The target was DNA-directed RNA polymerase II subunit 4 from Mesangiospermae, possibly just one domain of it: MSGEEEENAAELKIGDEFLKAKCLMNCEVSLILEHKFEQLQQISEDPMNQVSQVFEKSLQYVKRFSRYKNPDAVRQVREILSRHQLTEFELCVLGNLCPETVEEAVAMVPSLKTKGRAHDDEAIEKMLNDLSLVKRFE

The starting design was an 80-residue minibinder: MSRRVRRLVRRIARRVFRRRLEELRAAGEFDDDEGEGFAGVYFPNDDGEPVLVILFIPFPDDEEMDRFADEFADLLAELQ

This is the structural model for those sequences.
Amino acid sequence: MSGEEEENAAELKIGDEFLKAKCLMNCEVSLILEHKFEQLQQISEDPMNQVSQVFEKSLQYVKRFSRYKNPDAVRQVREILSRHQLTEFELCVLGNLCPETVEEAVAMVPSLKTKGRAHDDEAIEKMLNDLSLVKRFE
Amino acid sequence: MSRRVRRLVRRIARRVFRRRLEELRAAGEFDDDEGEGFAGVYFPNDDGEPVLVILFIPFPDDEEMDRFADEFADLLAELQ
């Protein structure tokens, strides 16, 4: 039983109930939380006293780990990744970790090489190149 | 979200983020005693599709992380 859970984690199996779920990248969550914080700043001189500990820690985390800050860049990243027939989970792993090489991308998301999928190395490299351009011109 | 699903999602997040976490620790940007994060899911109140969020949240124990995950899901649903 515990071994099956580790095998599922290694294969990125998150259960059938989440296969249709939308996933938010850290940069997308960051925009949501930052927008809320900005609204609080308009109402309060001390907005940090207006937010929960969960809000504060979450904002700190997503700002620290977000690879894209500009709202237009975040939108472009989602659009690029959406063109490559990824599950939402695979999309968010790649958008959060930003691998630089095909080898890194496959190591992070082994399911890309699952039999029957159309993710050859050229397609993955094209995707990574498009993402790198978004980061360069952000 | 059941405890079993949360544990599985956390193991997935740990495997996926392991390299990044090691880079941050080597750079001194991530304290070894901050613990490990989790990935969580929230469900919008408006009958929308469930949304999976992968977050690293450095909390020291599983019970605090479980409580945090519930509160985080509520927070995101409120902001949507």

The site was mostly helical, with a loop running through target A21, K22, C23 and L24. The binder's second strand paired with that loop through backbone hydrogen bonds from P50 and L52. Its first helix lay against target F18, F89, V93 and L97, and its second helix covered target V29, I32, V54, F55 and S58. Target Y61, R64 and F65 met the end of the second strand and a binder loop.

Every structure and outcome here was computed, and no binding was measured. Each trial was compared with the template, meaning the best design up to that point.

## Trial 1: F56A

F56A ranked far better than the starting design. Binder F56, on the second strand, had packed against target Y61 and made a backbone hydrogen bond to it, and alanine kept both interactions. The pose shifted, with binder I54 gaining a backbone hydrogen bond to target N26 and binder E29 forming a salt bridge with target R64. The phenyl ring had probably been holding the partners apart, whereas a methyl group let them settle together. This design became the template.

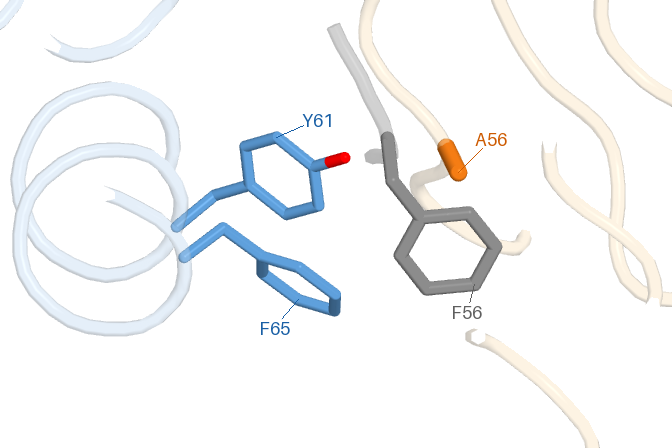
F56A beside target Y61 and F65, with the old side chain in gray, the new one in orange and target residues in blue. Only one of the repeated predictions is pictured each time, with dashes for its possible hydrogen bonds; the text goes by what most predictions agree on, which may be fewer bonds.

## Trial 2: F72L

The predicted effect of F72L was strongly negative. Binder F72, on the second helix, had rested on target V29, V54 and S58, and with leucine the complex could not be modelled reliably. The smaller side chain may have left that patch underfilled in this particular template. The swap was dropped.

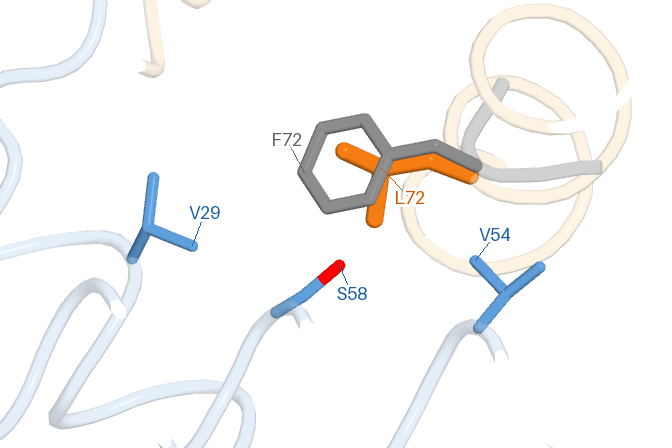
F72L with target V29, V54 and S58.

## Trial 3: R4K/R20L/V51I

R4K/R20L/V51I was predicted to bind far worse. Binder position 4 had no consistent target contact with either residue, and position 51 packed on target L24 both times. The clearest change was on the first helix, where R20 had lain against target F65, near the like charge of target R67, while L20 met target L97 instead. Losing the F65 contact may have outweighed any relief from repulsion, but the swaps were not tested separately. None was kept.

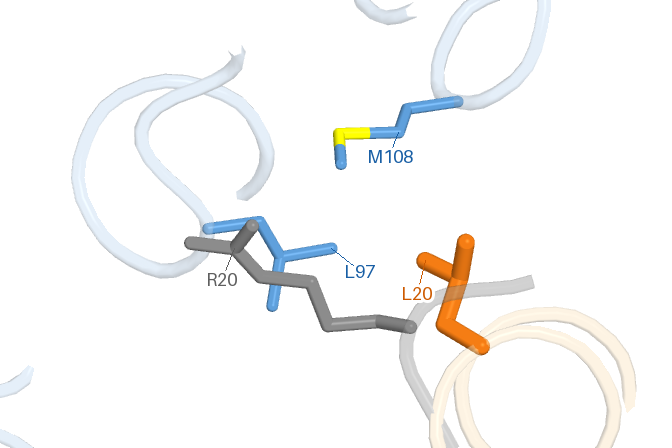
R20L with target L97 and M108, the old binder laid onto the new pose.

## Trial 4: E29R

E29R ranked far worse. The loop glutamate had packed against target R64 and formed a salt bridge with it, and the arginine variant gave no trustworthy pose. Placing a positive charge beside another is a likely cause. The template kept E29.

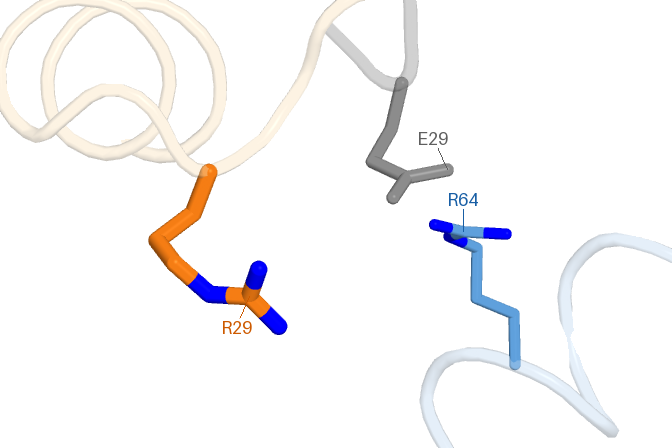
E29R near target R64, the variant laid onto the earlier design's pose.

## Trial 5: V9L

V9L was predicted to boost binding. Binder V9 had touched target F18, yet leucine made no stable target contact. Nearby, binder R7 gained a salt bridge with target E5, and binder R11 packed on target M1 and A9. Binder F17 left target L97, and binder E29 lost its packing and salt bridge with target R64, so that bridge was evidently dispensable.

These contacts did not clearly explain the gain. Leucine favors helices more than valine does and may have steadied the first helix. V9L was carried forward.

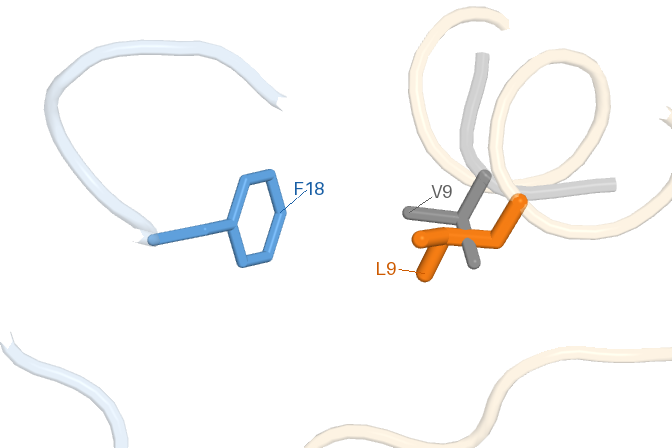
V9L next to target F18.

## Trial 6: R4Y/E29Q/I54W

R4Y/E29Q/I54W had a large negative predicted effect. In the template, binder R4 had formed a salt bridge with target E5, while the backbones of binder E29 and I54 had hydrogen bonded to target R64 and N26, respectively. The variant had no dependable pose. Tryptophan may have been too bulky for a strand lying so close to the target, although two charges were also removed and the blame could not be assigned. All three swaps were discarded.

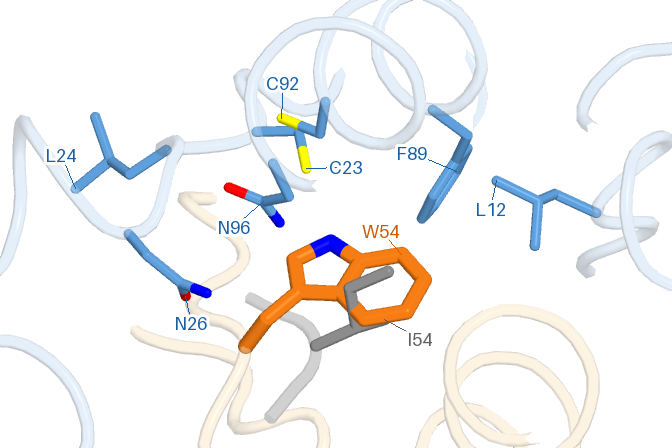
I54W among target L12, C23, L24, N26, F89, C92 and N96.

## Trial 7: I57V

With I57V, the design was predicted to bind far worse. Binder I57, at the end of the second strand, had packed on target K57 and Y61. Removing a single methyl group left the placement of the binder uncertain. This template may have depended on that packing, though the contacts hardly accounted for so large a drop. The template stayed as it was.

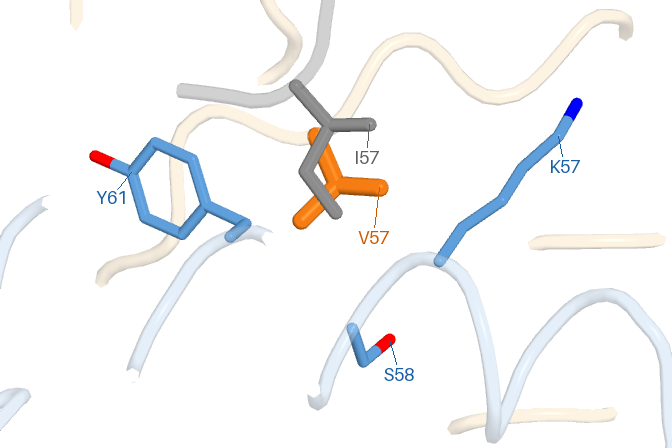
I57V with target K57, S58 and Y61.

## Trial 8: Y42P

Y42P was predicted to diminish binding sharply. Both tyrosine and proline packed on target F18 from the binder's first strand. There were gains elsewhere, including binder I12 on target I14, but binder F17, L24 and P58 lost packing on target F65, R64 and Y61, respectively. Proline lacks a backbone NH and fits poorly within a sheet, so it may have distorted the scaffold that positioned those residues. Y42 was retained.

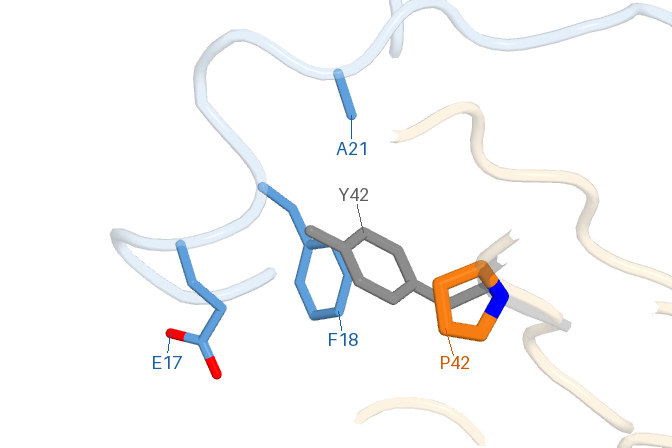
Y42P beside target E17, F18 and A21.

## Trial 9: R11K/R15Q/L24N

R11K/R15Q/L24N ranked worse. All three swaps were on the first helix. Binder R11 had packed on target M1 and A9, whereas lysine formed a salt bridge with target E7. Binder R15 had packed on target A10 and L12 and hydrogen bonded to the backbone of target A10 and A107, while glutamine held no lasting contact. Binder L24 had covered target R64 and F65, but asparagine reached only F65.

The pose shifted, and binder F17 also came off target F65. Thinner coverage of that region was one plausible cause, with no single swap isolated. The template was unchanged.

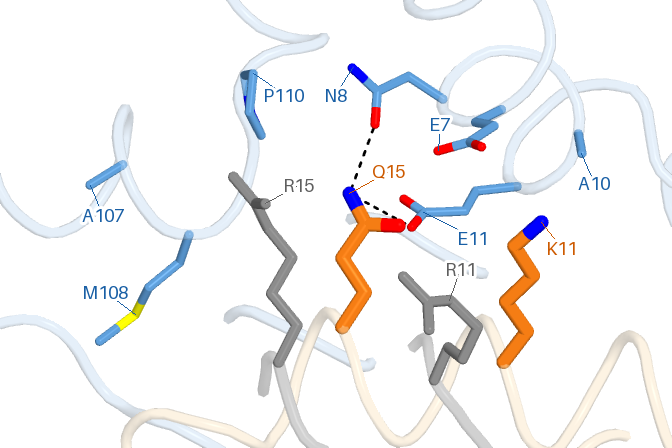
R15Q and R11K with target E7, N8, A10, E11, A107, M108 and P110.

## Trial 10: V5W/I12W/F68T

The predicted effect of V5W/I12W/F68T was strongly negative. Binder V5 had packed on target F18, binder I12 on target L12 and F89, and binder F68 on target V54, K57 and S58. No convincing pose emerged for the variant. The tryptophans could have crowded the first helix's contact face, and threonine could have stripped hydrophobic cover from the second helix. The set was not kept.

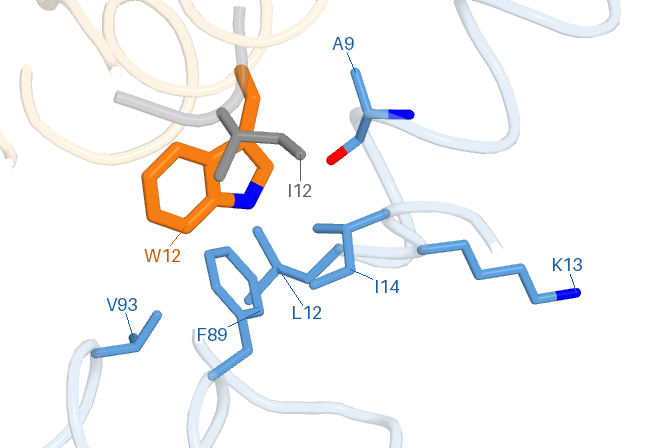
I12W among target A9, L12, K13, I14, F89 and V93, the variant laid onto the earlier design's pose.

## Trial 11: R19L

R19L was predicted to bind far worse. Binder R19 had formed a salt bridge with target E104, and leucine packed on target M108 instead. Further away, binder L24 lost target R64, and binder F30 lost target Y61 and F65. The charge pair probably helped anchor the first helix in a way that a hydrophobic contact could not replace. R19 stayed.

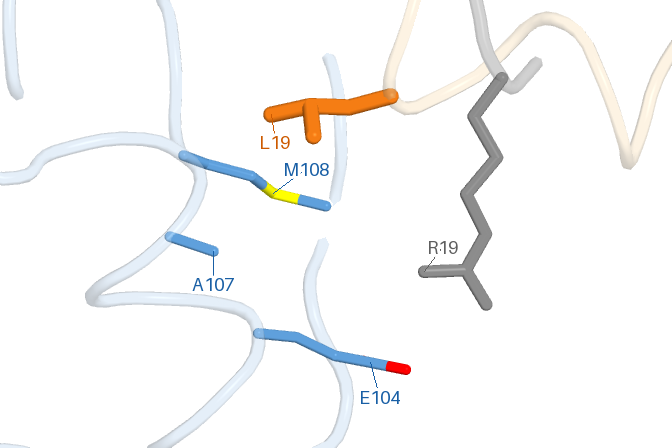
R19L with target E104, A107 and M108.

## Trial 12: I54L

I54L ranked better. The backbone hydrogen bond from this strand position to target N26 was preserved. Elsewhere, binder M1 gained packing on target F18 and binder R11 a salt bridge with target E5, while binder R19 came near the like charge of target R67. Leucine has the same volume as isoleucine but branches further from the backbone, which may have eased the fit, although the local contacts showed no clear reason. This became the new template.

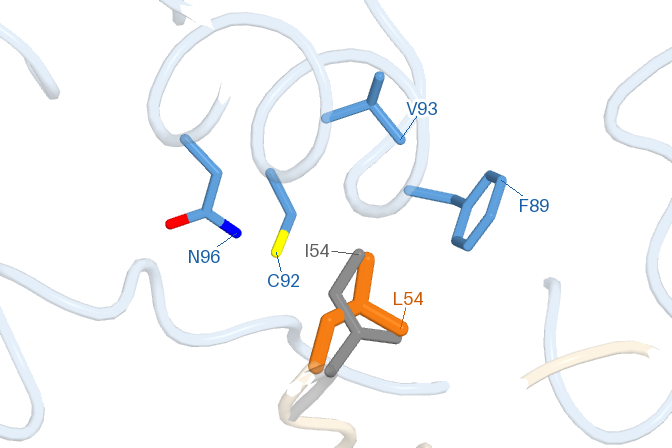
I54L near target F89, C92, V93 and N96.

## Trial 13: F17D/L24A/E34D

F17D/L24A/E34D was predicted to diminish binding greatly. Binder F17 had packed on target N26, F65 and N96, and aspartate traded all that for a hydrogen bond to target Y61. Alanine at binder position 24 only grazed target R64 and F65, where leucine had packed. Binder E34 had just brushed target Y61, and aspartate made no regular contact.

New hydrogen bonds from binder R20 to target N26 and the backbone of target F65 and N96 did not compensate. The combined loss of hydrophobic packing around F65 seemed the likeliest explanation. These swaps were dropped.

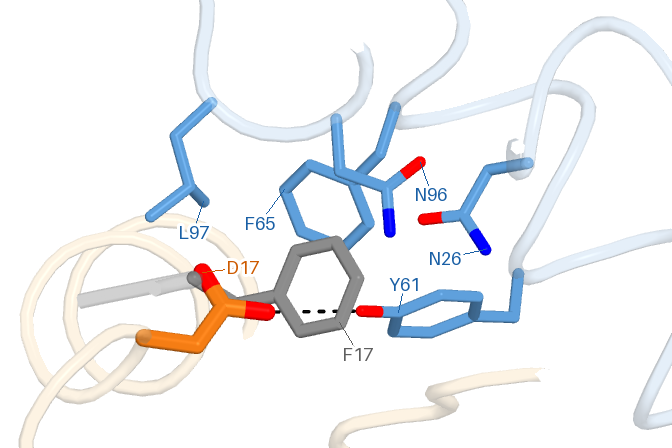
F17D with target N26, Y61, F65, N96 and L97.

## Trial 14: L55M/I57V/F72L

L55M/I57V/F72L had a positive predicted effect. Binder L55 had scarcely reached target V62, while methionine packed on both target S58 and V62. Valine at binder position 57 gave up packing on target K57 and only skimmed target Y61. At binder position 72, phenylalanine had contacted target V29 and S58, and leucine now contacted V54 and S58. Binder V16 also gained target M108, and binder F30 and E34 engaged target R64, although binder R11 lost its salt bridges with target E5 and E6.

I57V and F72L had each ranked far worse alone, on earlier templates. The long, flexible methionine may have filled space freed by the smaller residues, but L55M was never tried alone, and the template had also changed since those trials. All three swaps were carried forward.

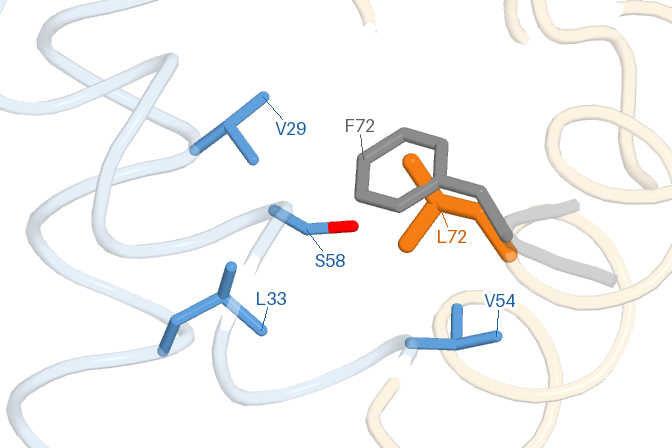
F72L with target V29, L33, V54 and S58.

## Trial 15: A56L

A56L ranked far worse. Binder A56 had packed on target Y61 and F65, and leucine kept only F65. On the first helix, binder R15 and V16 lost target M108, and V16 also lost target N96, despite new contacts for binder I12 and F17. Together with the first trial, this suggested that a large side chain at position 56 prevented close seating. Alanine remained.

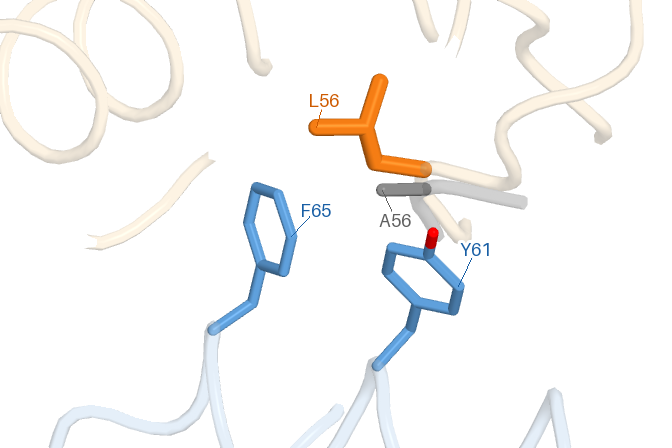
A56L against target Y61 and F65.

## Trial 16: R15L

R15L ranked about the same. Arginine and leucine both packed on target M108, which suggested that the nonpolar part of the side chain was enough in this template. With no gain, R15 was kept.

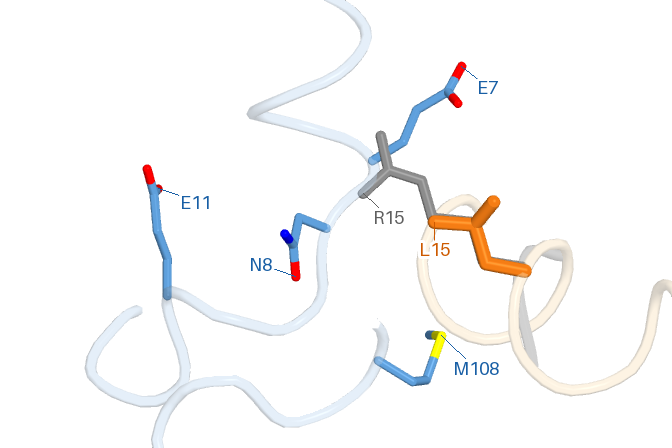
R15L with target E7, N8, E11 and M108.

## The final design and the target's preferences

The best design came from trial 14 and carried V9L/I54L/L55M/F56A/I57V/F72L. It ranked far better than the start, with a confidently predicted interface.

Its sequence was: MSRRVRRLLRRIARRVFRRRLEELRAAGEFDDDEGEGFAGVYFPNDDGEPVLVLMAVPFPDDEEMDRFADELADLLAELQ

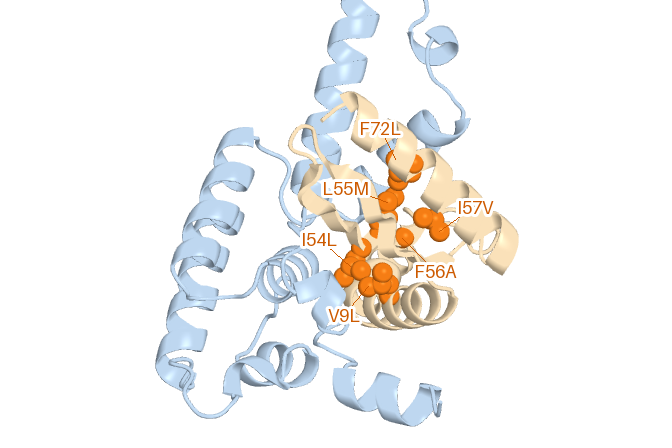
The whole final complex, with the target in pale blue, the binder in pale orange and the side chains that differ from the start as orange spheres.

The predictions favored a closely seated second strand, with binder P50 and L52 pairing with the backbone of target K22 and L24, and binder L54 hydrogen bonding to target N26 and packing on F89. Binder position 56 did best with a small side chain against target Y61 and F65. Binder M55, V57 and L72 were favored as a set, alongside F68, L75 and L79 on the target's helical face around I32, V54, F55 and S58.

On the first helix, the favored designs had hydrophobic I12 and V16 against target F89, V93 and L97, and leucine at position 9. Binder F17, L21 and L24, with loop residue F30, covered target F65. Binder position 19 preferred arginine, facing target E100 and E104, while position 15 accepted arginine or leucine.

The predictions argued against bulk at binder position 56, proline at 42, a positive charge at 29, and shrinking 57 or 72 in isolation. Less directly, since these swaps came in groups, they also disfavored tryptophan at 5, 12 or 54 and small or polar replacements for the hydrophobic residues around target F65.